Client: The target is the DUF309 domain-containing protein from Aureibacillus halotolerans.

Target sequence: MTMHRDTNVPPEAFLSYLLHFHGTRDYFECHEILEDHWKSEDIKNPLWSGLIQLAVSQYHHRRGNFRGAVRLLEKAIVKLPADDPQLQELGVDGPQLHTLLNTLQTRAANQQLYKSVILPLSPSLQKACQVACDEQGLLFGQQSDLTNDSLINRHIERHLSDKRL

Starting minibinder: EVEEYKKELDKVLDELMELFGIKSVEEFLREVPKEARPYVDPTLLLLWTLEFYQILGGSEEDVKEVKKEFEEYLEKLKEVVEKFRRERQ

Co-folded model of the target and the binder:
Amino acid sequence: MTMHRDTNVPPEAFLSYLLHFHGTRDYFECHEILEDHWKSEDIKNPLWSGLIQLAVSQYHHRRGNFRGAVRLLEKAIVKLPADDPQLQELGVDGPQLHTLLNTLQTRAANQQLYKSVILPLSPSLQKACQVACDEQGLLFGQQSDLTNDSLINRHIERHLSDKRL
Amino acid sequence: EVEEYKKELDKVLDELMELFGIKSVEEFLREVPKEARPYVDPTLLLLWTLEFYQILGGSEEDVKEVKKEFEEYLEKLKEVVEKFRRERQ
């Protein structure tokens, strides 16, 4: 479903990021999609690198790399301030996102087990993501399948593929 | 420098794959020996972290710490692969 916002239609890469963040839980793919978008910009917007760091932090947390998760969330918190108007323009609740980021960092710092989260999206953006997930046979908000070795180890799989094994 | 780390790790992974007859990504994910896995997984994760910092930026302190951890795990991986090589000869 396409939502019309004046001149601030979210980039396709951000919508795809949301689909993977909530539908496939493939945080490695989240990073690649937004990284490609971020690299294509003349002026590197820290909004995208903050969202990349959020996704990659969840990749680390899910694997039990608590230090990596804490480091990345620390960076993401700085790049995604609660009052950033860009977040609201994208359909993200900035204050709730800030609270979530701090909660995630605290959980990782205390070595608490990974738990899949849902980002604080506007009702219309969340509905659009739910529809996109449904169209691909994905359940929006599903927990990570921790038994899926390909999902958990995507960085290894990608490295070996790039190596042309 | 990160490219040099990648090349060095790839040489070690190539030797491991040759020793065990691993020819595909799927085989690698399935066949990597339990004794080597604790060093393969962190070394690749730390390499990805260094590549990530190279693109998105990282503090000098964070980069230095991750490089040190990478080097430590890579050395342990080399020791394990050398042990396998000697046992199979």

Consultant: The structures and binding outcomes here are all computational estimates, and none has been measured.

Client: What does W48V do in the binder's third helix?

Consultant: It is predicted to be severely damaging. The tryptophan lies against target F28, H31, V56, Y59 and H155, whereas valine reaches only F28. Binder F52 also loses touch with target H31 and V56. The site seems to need a large side chain to span it.

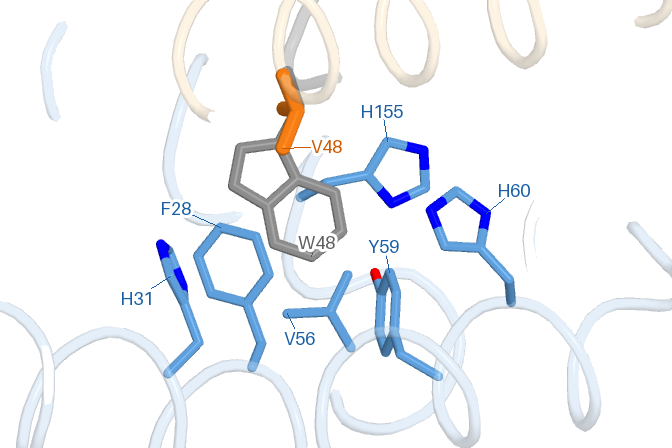
W48V with target F28, H31, V56, Y59, H60 and H155, showing the old side chain in gray, the new in orange and target residues in blue. Throughout, dashed lines are the polar contacts of just the one model drawn; the discussion ignores those that don't recur across predictions.

Client: And E65Q, in the fourth helix?

Consultant: That is predicted to be tolerated, though the running best stays unchanged. The glutamate forms salt bridges with target R67 and R71, and glutamine holds no lasting contact, so those bridges appear dispensable.

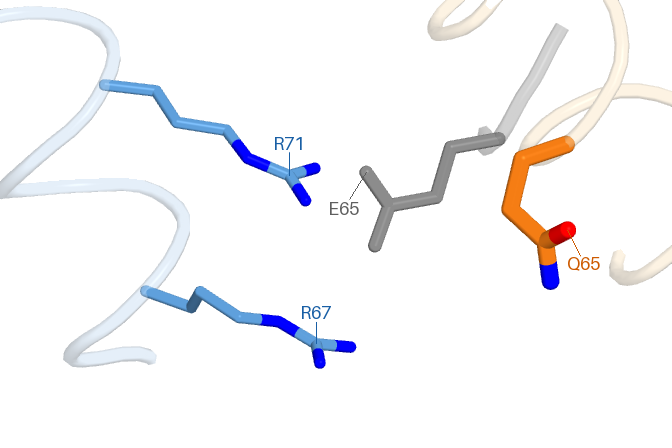
E65Q with target R67 and R71.

Client: How does D41K fare in the third helix?

Consultant: It is predicted to bind more weakly. The aspartate only grazes target R63, H155 and I156. Lysine rests on I156, but binder L29 loses its own contact there. A positive charge near target R63 may also be unwelcome.

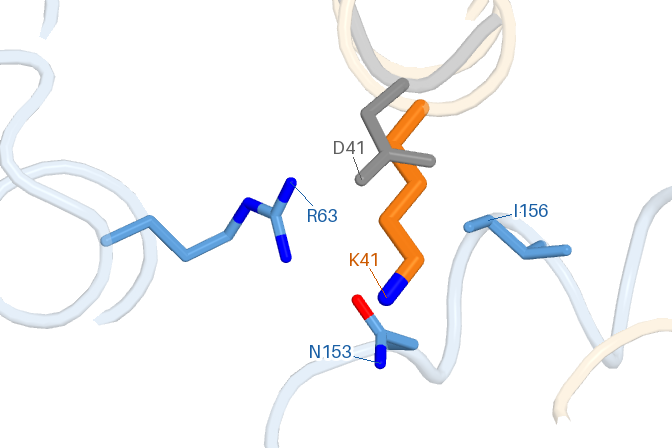
D41K with target R63, N153 and I156.

Client: What about D10L, in the first helix?

Consultant: The design is inferior by the score. Leucine still touches target K163 but cannot make the aspartate's hydrogen bond to target H159. New contacts elsewhere, including a salt bridge from binder K6 to target D162, apparently do not compensate.

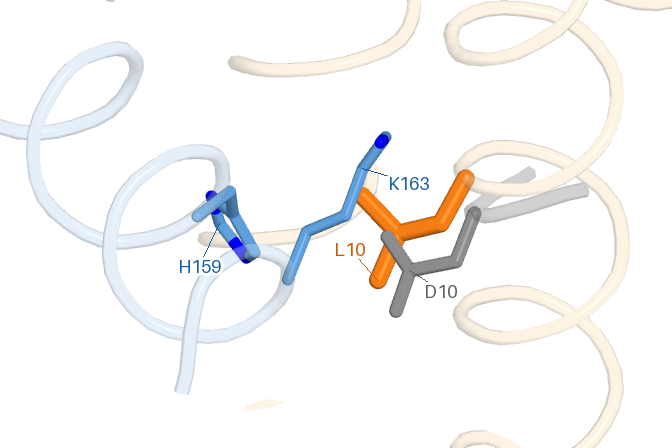
D10L with target H159 and K163.

Client: Suppose M17A and L56M come together?

Consultant: The pair is predicted to be tolerated, without a gain, and is not kept. Position 17, in the first helix, only brushes the target either way. In the third helix, methionine preserves the leucine's contacts with target W38 and I52 and adds S49. Neither replacement's effect can be separated out.

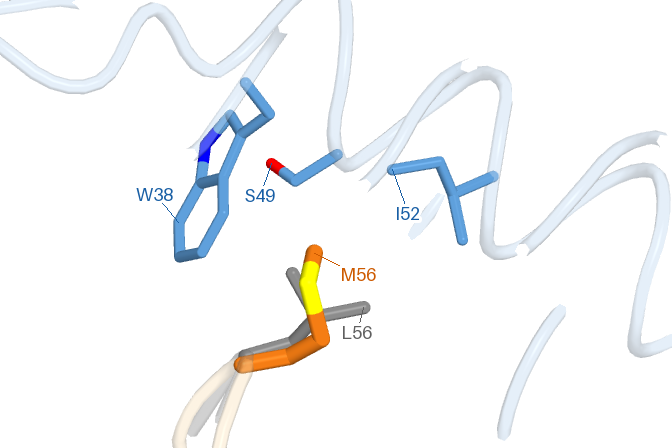
L56M with target W38, S49 and I52.

Client: What happens with D62S, in the fourth helix?

Consultant: Binding is predicted to be weaker. The aspartate's salt bridge to target K75 disappears, and serine scarcely reaches target R71. This positively charged patch probably favors an acidic partner.

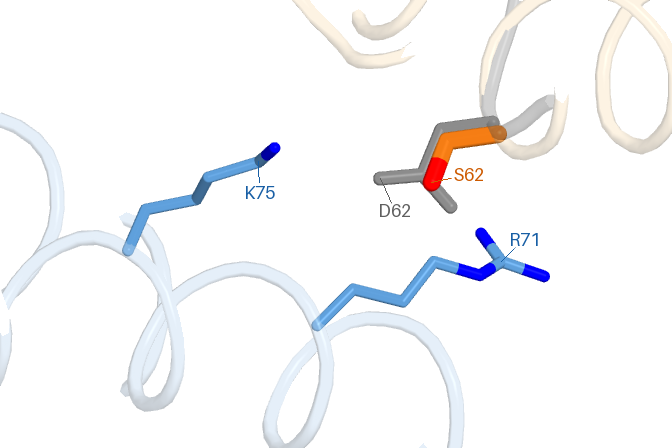
D62S with target R71 and K75.

Client: And L45Q, in the third helix?

Consultant: It is level by the score, so leucine stays. Leucine sits against target H60, N65 and H155. Glutamine retains the first two and hydrogen-bonds to target R63, suggesting that this fairly polar spot accepts either chemistry.

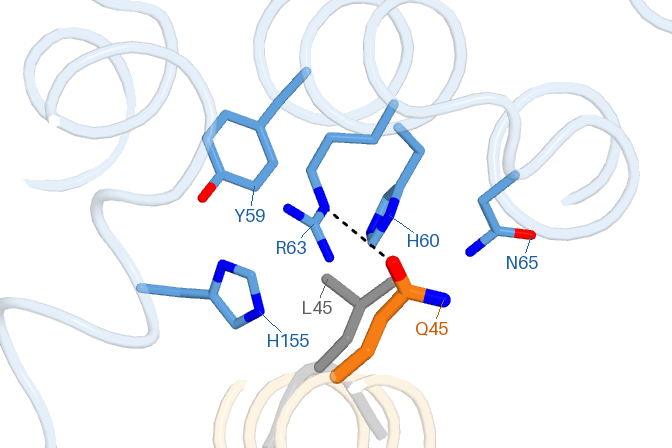
L45Q with target Y59, H60, R63, N65 and H155.

Client: What does D62E give?

Consultant: It is predicted to be tolerated, leaving the running best as it is. Glutamate keeps the salt bridge to target K75 and also leans on target R71. Taken with the serine round, this suggests that charge matters more here than length.

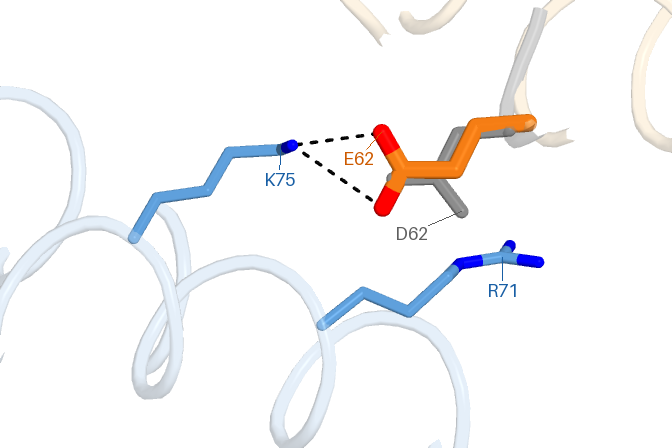
D62E with target R71 and K75.

Client: How about D14Q, in the first helix?

Consultant: The replacement is predicted to be damaging. The aspartate pairs with target K163, while neutral glutamine finds no stable partner. The bridge from binder D62 to target K75 also goes, so the cost may not be purely local.

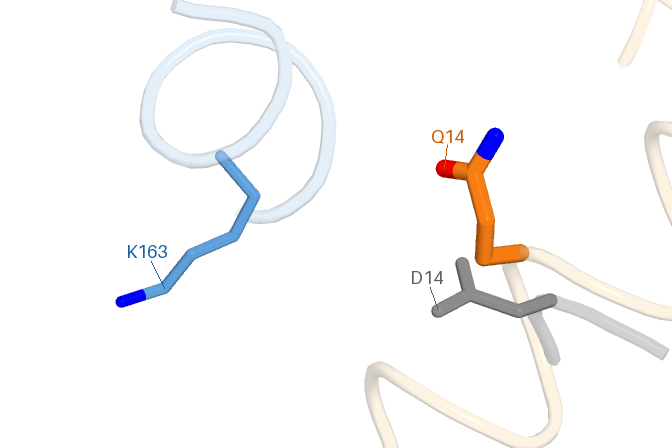
D14Q with target K163.

Client: What comes of L56F?

Consultant: It is predicted to bind more tightly and becomes the running best. Leucine touches target W38 and I52, and phenylalanine extends this to E35 and S49, while binder I55 also meets W38. The broad ring plausibly fills this patch better, even though binder D62 trades its bridge to target K75 for contact with R71.

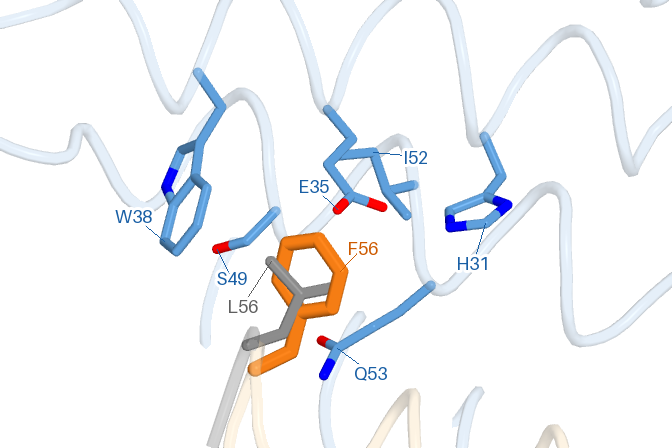
L56F with target H31, E35, W38, S49, I52 and Q53.

Client: And F28I, in the binder's second helix?

Consultant: That is inferior by the score. The ring covers both I156 and L160 on the target, but isoleucine reaches only L160. Being hydrophobic is apparently insufficient without the reach to cover both.

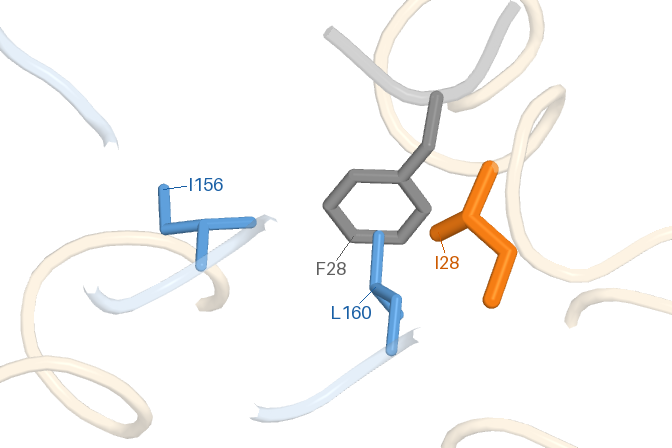
Binder F28I with target I156 and L160.

Client: What if K23R is paired with F56L?

Consultant: Together they are predicted to bind more weakly. Binder position 23 lies in a loop and has no persistent target contact with either residue. Leucine at 56 gives up target E35 and S49, and binder I55 leaves target W38. The earlier round comparing leucine and phenylalanine alone makes the lost ring the likely cause.

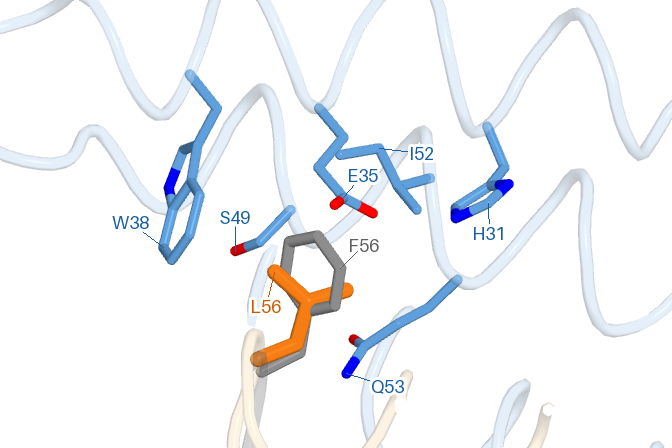
F56L with target H31, E35, W38, S49, I52 and Q53.

Client: And R37K with F56K, both in the third helix?

Consultant: This design is far inferior by the score. Neither arginine nor lysine at 37 engages the target steadily. Lysine at 56 keeps only target W38, losing E35, S49 and I52, and binder F52 parts from target V56. A charge replacing the ring on a partly hydrophobic patch is a plausible cause, though this round cannot separate the two replacements.

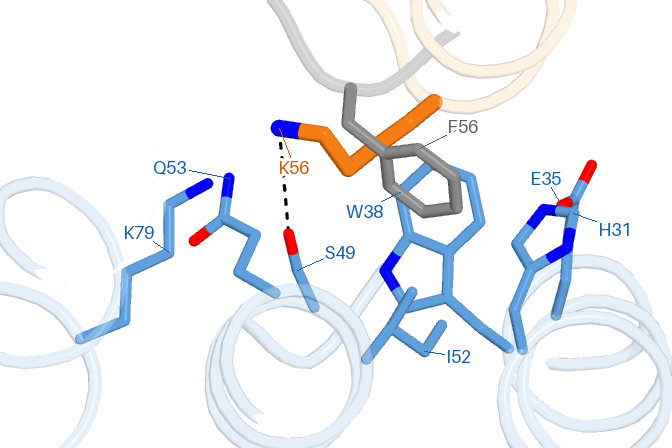
F56K with target H31, E35, W38, S49, I52, Q53 and K79.

Client: How does R37F turn out?

Consultant: It is predicted to be advantageous and joins F56 in the running best. Where arginine had no regular partner, phenylalanine settles against target I156, probably extending the hydrophobic cover there. Binder D41 also gains a salt bridge to target R63 and a hydrogen bond to H155.

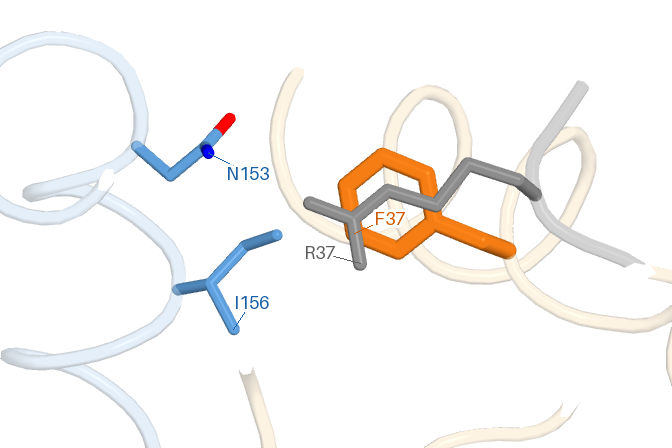
R37F with target N153 and I156.

Client: What about I55L, in the third helix?

Consultant: The two are about equal by the score, and isoleucine remains. Contact shifts from target W38 to E35 and K39, which looks like an even exchange between similar side chains.

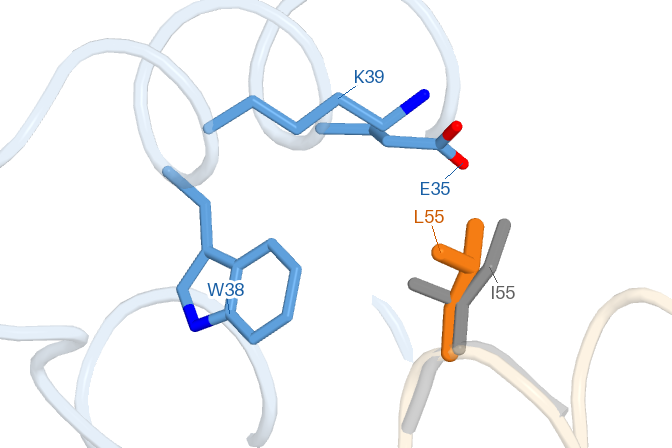
I55L with target E35, W38 and K39.

Client: And L44R, in the same helix?

Consultant: It is predicted to bind far more weakly. Leucine nestles against target I156 and H159. Arginine keeps both and adds hydrogen bonds to H159 and the backbone of H155, but several contacts elsewhere vanish, including binder F52 with target V56. The new bonds probably cannot repay the cost of crowding a long, charged side chain into this site.

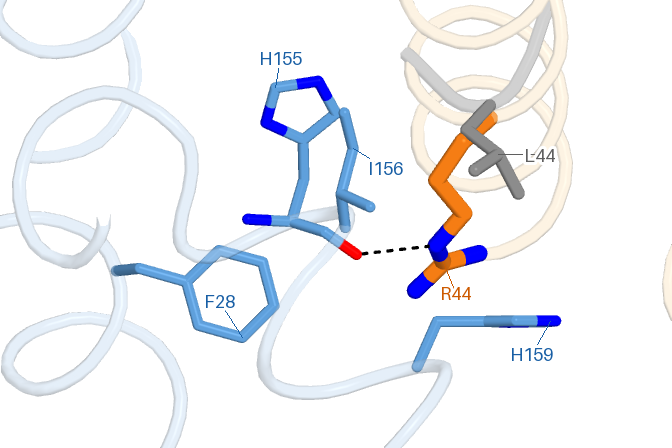
L44R with target F28, H155, I156 and H159.

Client: What do D41G and F52L do together?

Consultant: The pair is superior by the score, and both enter the running best. Glycine gives up the aspartate's contacts with target R63 and I156 but hydrogen-bonds to H155 through its backbone. At binder position 52, phenylalanine touches target H31, I52, Q53, V56 and L72, while leucine keeps only V56. Meanwhile, binder V40 gains target I156, and binder L45 gains Y59 and N65. Smaller side chains may let the helix seat differently, but the contacts do not clearly explain the gain, and neither replacement can be credited alone.

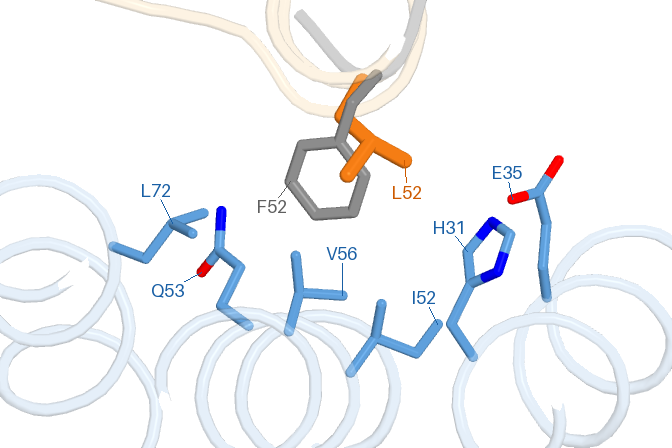
Binder F52L with target H31, E35, I52, Q53, V56 and L72.

Client: Which design is best overall?

Consultant: The one carrying R37F, D41G, F52L and L56F. It is far superior to the start by the score, and its interface is predicted with confidence.

Final sequence: EVEEYKKELDKVLDELMELFGIKSVEEFLREVPKEAFPYVGPTLLLLWTLELYQIFGGSEEDVKEVKKEFEEYLEKLKEVVEKFRRERQ

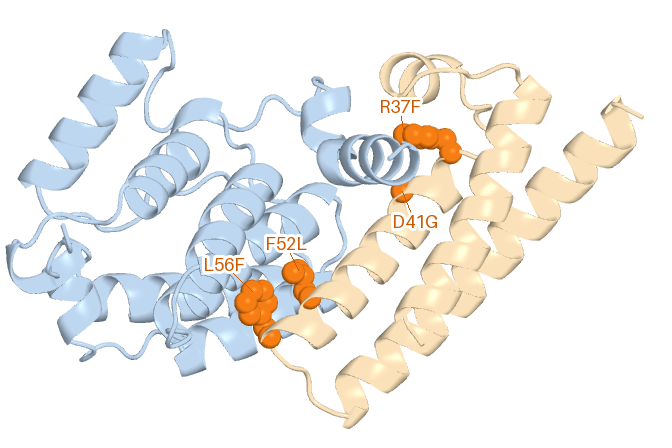
The whole final complex, with the target in pale blue, the binder in pale orange and side chains that differ from the start as orange spheres.

Client: So what does this target want from a binder?

Consultant: The predictions favor a mostly hydrophobic third helix, with binder W48 spanning target F28, H31, V56, Y59 and H155, and binder F56 against target W38, S49 and I52. Around target I156, they favor aromatic rings at binder positions 28 and 37 and leucine at 44. Glycine at 41 and leucine at 52 are supported only as a pair.

They also favor acidic side chains at binder positions 10 and 14, facing target H159 and K163, and at 62, near target R71 and K75. Binder positions 45, 55 and 65 each accept the alternative tried.

The things to avoid are shrinking binder W48, F28 or F56, neutralizing those three acids, and placing a positive charge at 41, 44 or probably 56. Extra hydrogen bonds or contacts do not by themselves ensure tighter predicted binding, since each side chain also has to suit the space and chemistry around it.